Researcher: The target is an immunity 22 family protein from Cellulophaga lytica.

Target sequence: MSNIHLWIGNVNSSENEYDEYFDQDDEICGFCIDTGEEEYDEDFIGAIPKYEKLLDVKDILEDTILSKEEYQKVISICEQKGLNKVNATFYYSDTELKPDIRKMYNGLHYIGLFKSEMA

Starting binder: QQLYIIDYKGEVRPMAPEKRVLLVKTLRRAFREGADDAEYEKLANFFRVKAAPGEDVLEVLKALAAAQ

Structure prediction before any mutation:
């Protein structure tokens, strides 16, 4: 059973720049800088490549492990933030992490903590 | 089919079930969109996938993508 922290957004970065945010191989990665951690657990991260086209929020959620019962909540929050067409998402399963709701992570908005379909 | 990863410290570990679900969804989308070998190779690298000894990781991912 796991809950996930979810980020969603519409980003203009190149695919390579987007992906490098998560890369811990040689130096502290962007995600680690943004969370204030020395490293993140690669088993807990759910990152996928950004999309070339904008999608409705519902469609991007189908490519995540977000529980279906959470979809309407997430869609509503995204609407309140002005996020109707999006091209990027990632999640992190560590419930002890406390993301800053006002901070952008890789150009994405922090949406909240939700049930996964694995829960 | 059990999948493995190479983490950033170089250790081979079984792929977490959540990660496998995410990978399969991503592969199926890539298949529907007509991905070529280069795109599957990028996904293998992005997810840090390691094939079992004697297996070609690219062929394993393409088979998973085409299944159902």
């Amino acid at each position: 059973m796991s809950n996930i922290h979810l980020w969603i957004g519409n980003v203009n970065s190149s695919e390579n720049e987007y992906d490098e945010y998560f890369d811990q191989d040689d130096e502290i990665c962007g995600f680690c800088i943004d969370t204030g951690e020395e490293e993140y657990d690669e088993d807990f991260i759910g990152a996928i490549p950004k999309y070339e086209k904008l999608l409705d929020v519902k469609d991007i959620l189908e490519d995540t492990i977000l529980s279906k019962e959470e979809y309407q909540k997430v869609i509503s929050i995204c609407e309140q933030k002005g996020l109707n067409k999006v091209n990027a998402t990632f999640y992190y399963s560590d419930t002890e992490l406390k993301p800053d709701i006002r901070k952008m992570y890789n150009g994405l908005h922090y949406i909240g903590l939700f049930k996964s379909e694995m829960a | 089919q059990q999948l493995y990863i190479i983490d950033y410290k170089g250790e081979v570990r079984p792929m977490a079930p959540e990660k496998r679900v995410l990978l399969v969804k991503t592969l199926r989308r890539a298949f529907r969109e007509g991905a070529d070998d280069a795109e599957y190779e990028k996904l293998a690298n992005f997810f840090r996938v390691k094939a079992a000894p004697g297996e070609d990781v690219l062929e394993v991912l393409k088979a998973l993508a085409a299944a159902q």

Modeller: Every structure and outcome here is a computed prediction, and none comes from an experiment.

Researcher: The first trial is F46H+F47V, in the binder's second helix. F46 rests against target D19, A47, I48 and P49, while F47 only grazes A47 and I48.

Modeller: It ranks lower than the starting design, which remains our template, the best design so far. No reliable bound structure emerges. Shrinking neighbouring aromatic side chains may weaken the interface or the binder's own core.

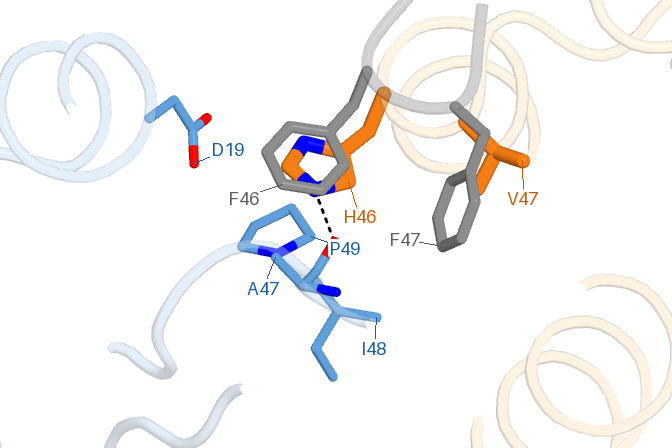
F46H+F47V beside target D19, A47, I48 and P49, with old side chains gray, new ones orange and target residues blue. Throughout, dashed lines are the polar contacts of just the one model drawn; the text counts only contacts that most of the models share.

Researcher: What about E18V+F46Y? E18, in the binder's first helix, lies against target I65 and M118, and F46 covers the patch around target P49.

Modeller: The pair is predicted to bind worse. Both new residues keep those contacts, and Y46 adds a hydrogen bond to the backbone of target I48. Binder Y8 loses its backbone hydrogen bond to target E42, perhaps offsetting that gain.

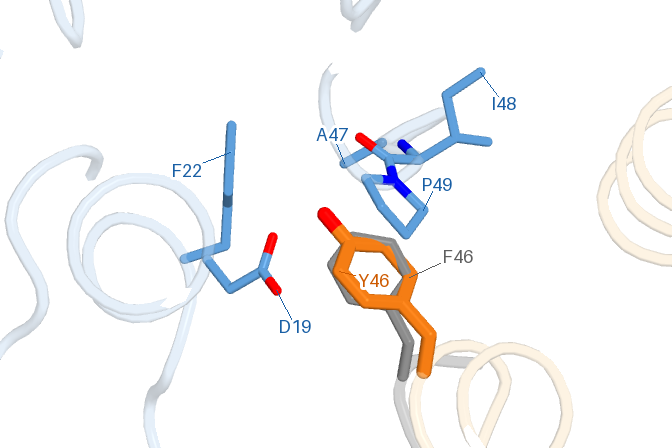
F46Y with target D19, F22, A47, I48 and P49.

Researcher: Next is R13V+K19R. R13, on the binder's second strand, forms a salt bridge with target D43. K19, in the first helix, touches target I45 and hydrogen-bonds to the backbone of E42 and I45.

Modeller: This is far less likely to bind, by the model, and its placement is uncertain. Valine cannot pair with target D43, which may matter, but either swap could be responsible.

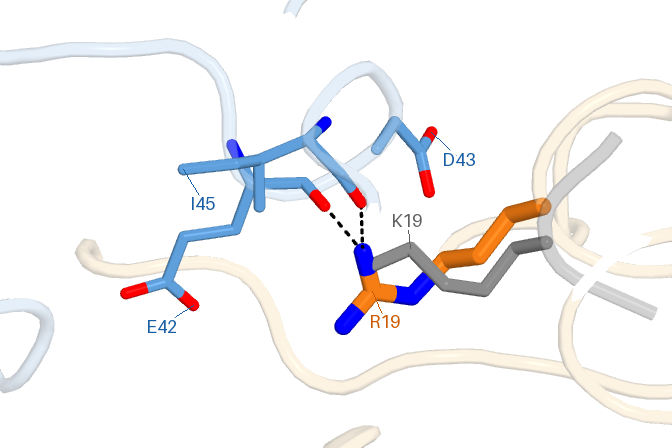
K19R near target E42, D43 and I45.

Researcher: And V21T+R29W, both in the first helix? Binder V21 sits against target I65 and M118. Binder R29 leans on target Y51 and pairs with D63.

Modeller: It ranks much lower, with no dependable pose. Threonine brings a hydroxyl to a greasy patch and tryptophan gives up a charge pair, so both are plausible costs.

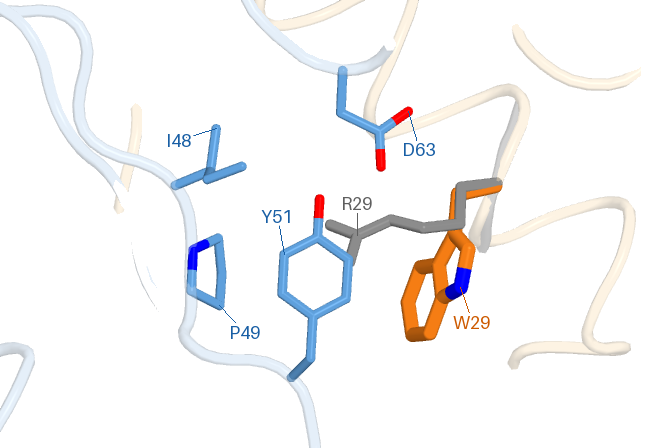
R29W laid onto the earlier design's pose, with target I48, P49, Y51 and D63.

Researcher: Take K19V+V21I. Binder K19 bonds to the target backbone at E42 and I45, and binder V21 meets target I65 and M118.

Modeller: That is inferior by the score. I21 keeps the same partners, but V19 merely touches target D43, and binder K9 loses its salt bridge to target E39. Valine's side chain cannot donate hydrogen bonds, which may explain the drop.

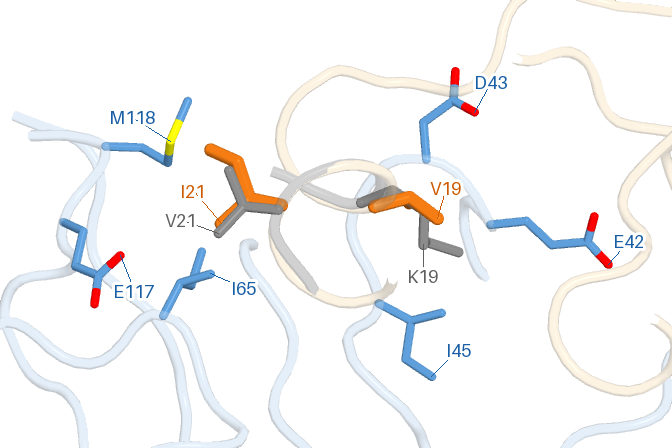
K19V+V21I among target E42, D43, I45, I65 and M118.

Researcher: Now Y8S+F46K. Y8, in a binder loop, touches target Q24, E39 and E42, hydrogen-bonding to the latter two. F46 lies over target D19 and A47 to P49.

Modeller: This is predicted to be beneficial and becomes the template. S8 makes no lasting contact, while K46 forms a salt bridge with target D19 and touches A47, bonding to its backbone. Binder E18 gains a hydrogen bond to target S93, though binder K9 and L43 lose contacts. Lysine may suit this acidic target, but the swaps share the credit.

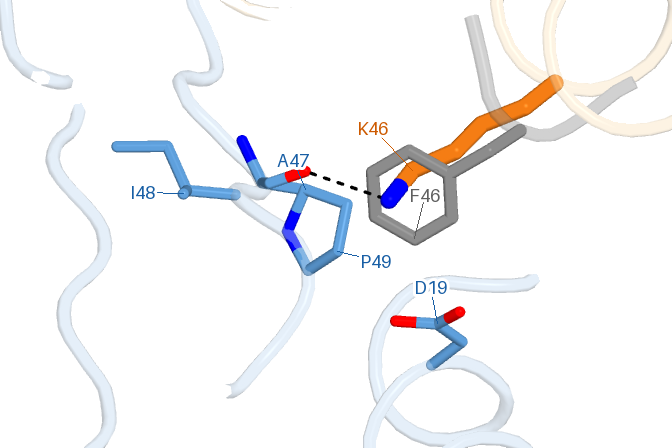
F46K beside target D19, A47, I48 and P49.

Researcher: What does I6Y do? I6 is on the binder's first strand and has no stable contact with the target.

Modeller: It ranks lower. Y6 makes no stable contact either, and binder K46 stops resting against target A47. The contacts offer little explanation, so the effect may be indirect.

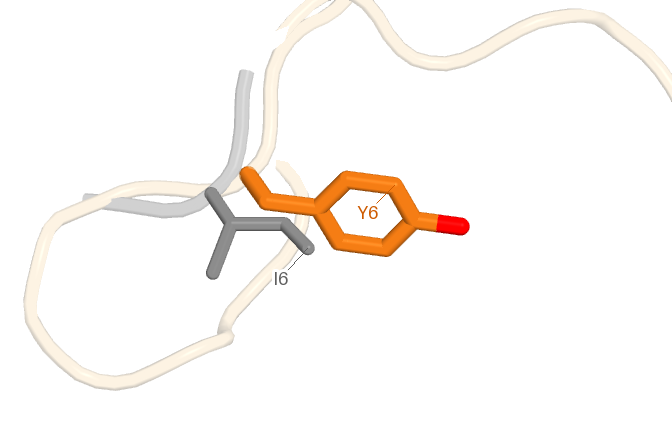
I6Y, with no target residue close enough to be drawn.

Researcher: Then E18F. In the template, binder E18 nestles against target F44, I65 and M118 and hydrogen-bonds to S93.

Modeller: The swap is predicted to be strongly deleterious. F18 reaches target I4, F44, I45, I65, Y91 and S93, but the hydrogen bond goes. Binder L22 also leaves target Y91, and binder R29 loses its salt bridge to D63. The ring may fill the site at the cost of shifting the helix.

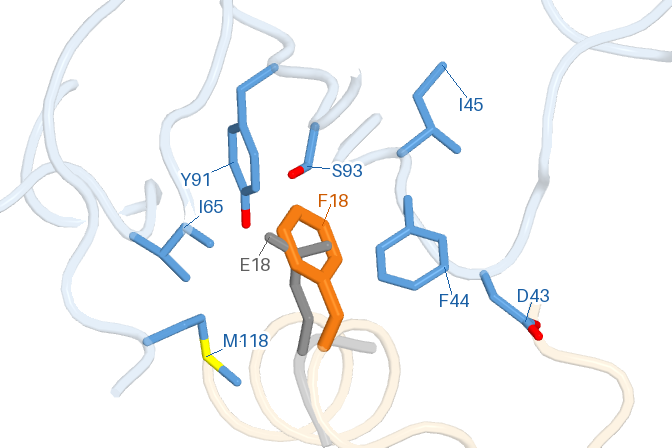
E18F among target F44, I45, I65, Y91, S93 and M118.

Researcher: How about E18S, replacing that glutamate between target F44, I65, M118 and S93 with a small polar residue?

Modeller: It is predicted to bind far worse, and no trustworthy complex results. Serine is probably too short both to cover the hydrophobic residues and to reach target S93.

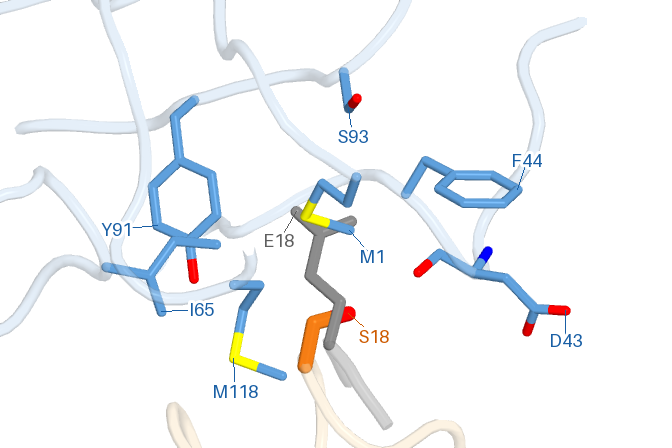
E18S near target F44, I65, Y91, S93 and M118.

Researcher: Consider E18W+E33I. Binder E18 occupies the site by target F44 and S93, while E33, further along the same helix, just brushes target Y51.

Modeller: Together they are far inferior by the score. The binder has no well-defined position on the target, so contacts cannot tell us which swap matters.

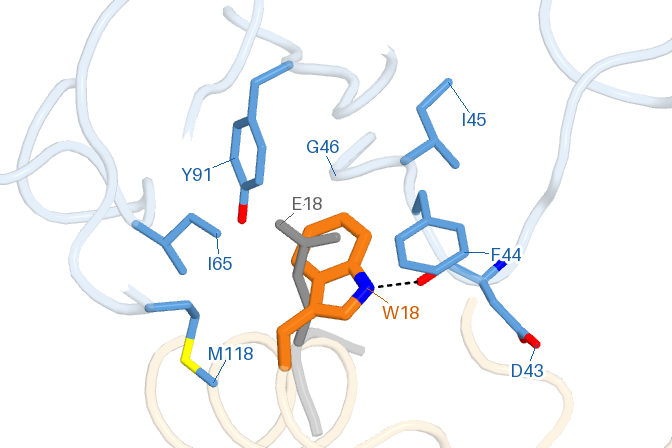
E18W with target D43, F44, I45, I65, Y91 and M118.

Researcher: And E18W alone, in place of the glutamate touching target F44, I65, M118 and S93?

Modeller: It ranks lower than the template, though less severely, suggesting that E33I added harm. W18 touches target F44 and M118 but lacks the S93 bond. Binder A16 and K19 leave target D43, and binder R32 replaces R29 as the partner of target D63. Bulk again seems to reseat the helix.

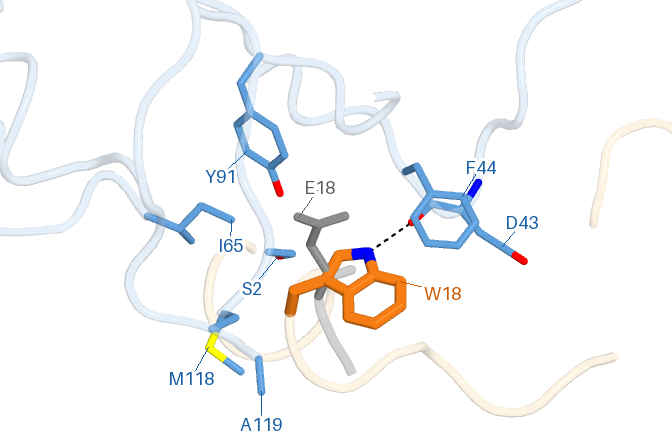
E18W beside target S2, F44, I65, Y91 and M118.

Researcher: Next comes A16S+K19R+R20A. Binder A16, in the loop before the first helix, touches target D43. So does binder K19, which also bonds to the backbone of target E42 and I45. Binder R20 has no persistent contact.

Modeller: This set is much less likely to bind, by the model. S16 adds a hydrogen bond to the backbone of target D43, R19 keeps only the E42 bond, and A20 stays clear. Losing positive charge near an acidic target could contribute, but the contacts hardly explain so large a fall.

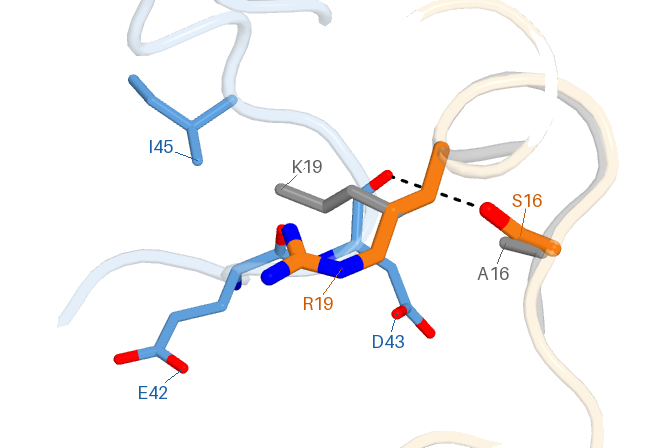
A16S+K19R near target E42, D43 and I45.

Researcher: What of R48Y? R48, in the loop after the binder's second helix, forms salt bridges with target D25 and E42.

Modeller: It ranks far lower, and the model cannot place it with confidence. Tyrosine has no positive charge to offer those carboxylates, so the arginine is probably an important anchor.

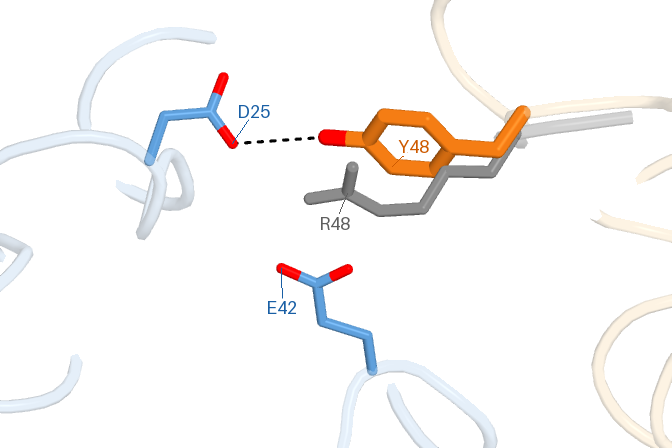
R48Y beside target D25 and E42.

Researcher: Now E18Q+T26L, both in the first helix. Binder E18 contacts target F44, I65, M118 and S93, and binder T26 touches target P49.

Modeller: The pair is superior by the score and is carried forward as the template. Q18 keeps those contacts, including the S93 hydrogen bond, and L26 stays on P49. Binder K19 and K25 gain contact with target E42 and D63, respectively. Glutamine preserves glutamate's reach without a negative charge, and leucine offers proline more hydrophobic surface. Either could account for the gain.

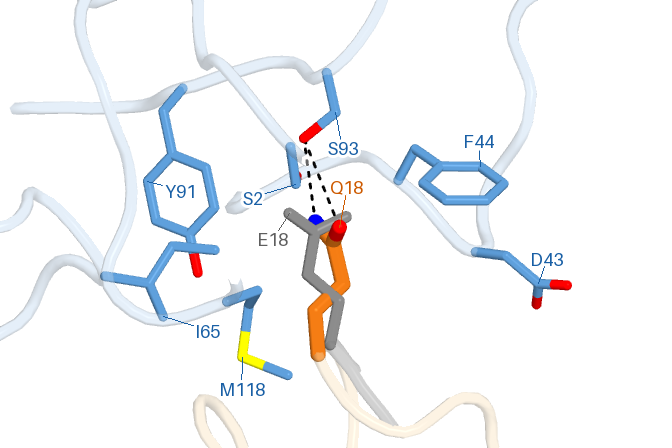
E18Q among target S2, F44, I65, Y91, S93 and M118.

Researcher: Take L26N+E33K+K42A. Binder L26 rests on target P49, and E33 skims target Y51. K42, in the binder's second helix, pairs with target E15.

Modeller: These are predicted to be strongly deleterious, leaving the pose unresolved. A hydrophobic contact turns polar and a salt bridge partner disappears, but the effects cannot be separated.

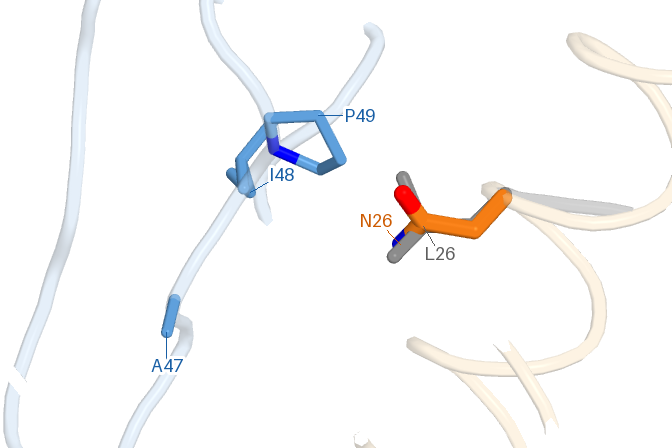
L26N laid onto the earlier design's pose, with target A47, I48 and P49.

Researcher: What about R13Y+K46W? Binder R13 pairs with target D43. Binder K46 pairs with target D19 and bonds to the backbone of A47.

Modeller: It is predicted to bind worse. Y13 loses touch with the target, while W46 spreads over D19 and A47 to P49 and keeps the backbone bond. Binder K19 and K25 lose their bonds to the backbone of target I45 and E62, respectively. The broader packing apparently fails to repay the lost polar interactions.

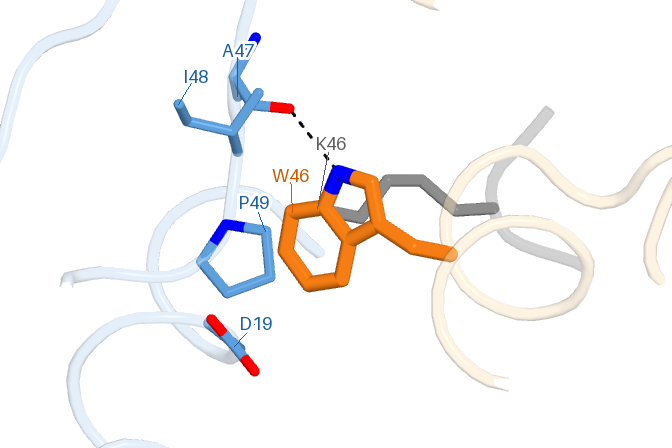
K46W over target D19, A47, I48 and P49.

Researcher: And K19R alone? Binder K19 currently touches target E42 and D43 and bonds to the backbone of E42 and I45.

Modeller: It ranks higher and becomes the template. R19 trades the backbone bonds for a salt bridge with target D43, while binder K25 loses contact with target D63. Arginine's broad charged group probably suits that carboxylate. The earlier losses involving K19R may therefore reflect its companion swaps or the different templates.

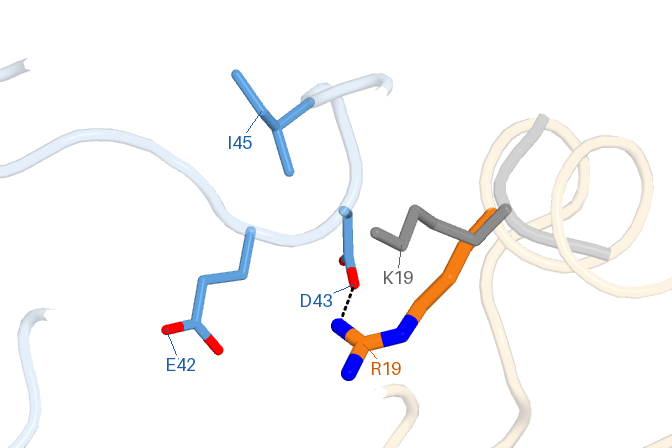
K19R with target E42, D43 and I45.

Researcher: Next is P17L+L22R. P17, at the start of the binder's first helix, only grazes target M118. Binder L22 lies against target G46, I48 and Y91.

Modeller: That is far inferior by the score, with no credible pose. Arginine puts a long, charged chain against a largely nonpolar surface, and replacing proline may disturb the start of the helix. Either could be the cause.

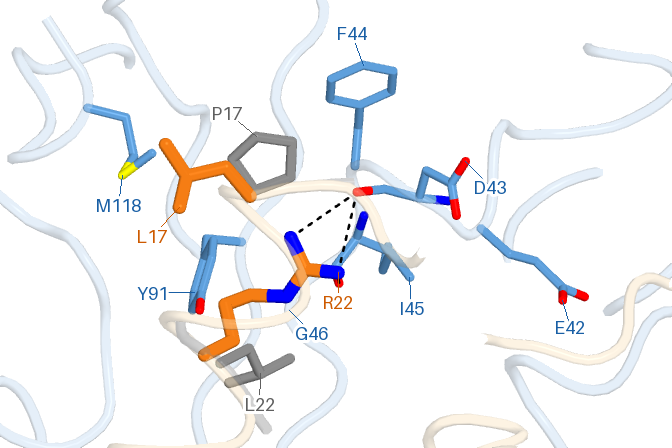
P17L+L22R near target D43, F44, I45, G46, Y91 and M118.

Researcher: Now L22A+K25R+E33D, all in the first helix. Binder L22 meets target G46, I48 and Y91. Binder K25 touches target T64 and I65, bonds to the backbone of E62 and T64, and pairs with E117. Binder E33 brushes target Y51.

Modeller: This is more likely to bind, by the model, and becomes the template. A22 only skims target I45 and Y91, R25 keeps just the E117 salt bridge, and D33 has no lasting contact. However, binder R28 now hydrogen-bonds to the backbone of target E62, and binder R32 to target Y51. The helix may settle differently with a smaller residue at 22, though no swap is isolated.

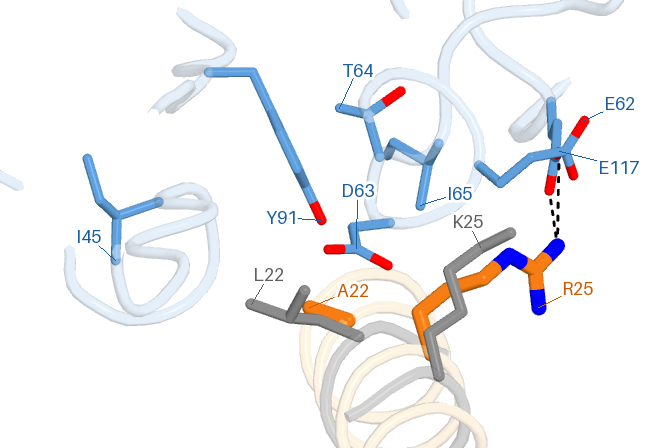
L22A+K25R among target I45, E62, T64, I65, Y91 and E117.

Researcher: Which design is best overall?

Modeller: That last template, carrying Y8S+E18Q+K19R+L22A+K25R+T26L+E33D+F46K. It ranks far higher than the starting design, and its interface is confidently predicted.

Final binder: QQLYIIDSKGEVRPMAPQRRVALVRLLRRAFRDGADDAEYEKLANKFRVKAAPGEDVLEVLKALAAAQ

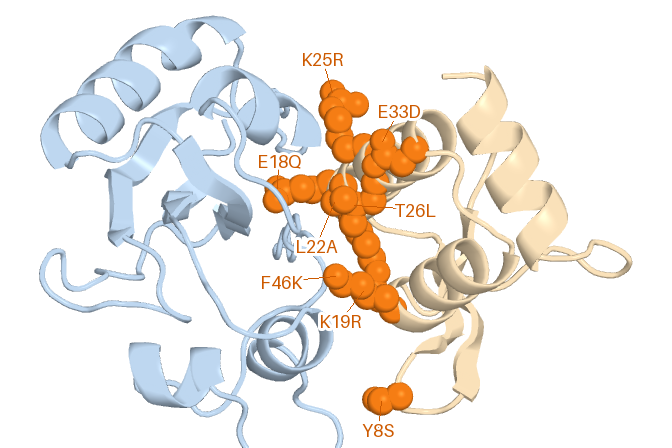
The whole final complex, with the target pale blue, the binder pale orange and side chains that differ from the start as orange spheres.

Researcher: What does this target want from a binder?

Modeller: The predictions favor a helix with a modest hydrophobic face, bordered by positive charges. Binder position 18 appears to need a medium-length polar side chain. In the final design, Q18 lies against target F44, I65 and M118 while hydrogen-bonding to S2, S93 and the F44 backbone. Binder V21 covers target I65 and M118, and binder L26 covers target I48 and P49. Alanine suffices at binder position 22, at least alongside its companion swaps.

Around that face, the model favors arginines that meet the target's acids: binder R19 with target D43, R25 with E117, R29 with D63, and R48 with D25 and E42. Binder R28, R32 and K46 add hydrogen bonds to target E62, Y51 and A47, respectively. The clearest things to avoid are an aromatic or very short residue at binder position 18, tyrosine at 6 and loss of the charge at 48. Combined swaps also caution against arginine at 22 and against removing the positive charge at 13, 19 or 29. Extra contact area alone is no guarantee of better predicted binding.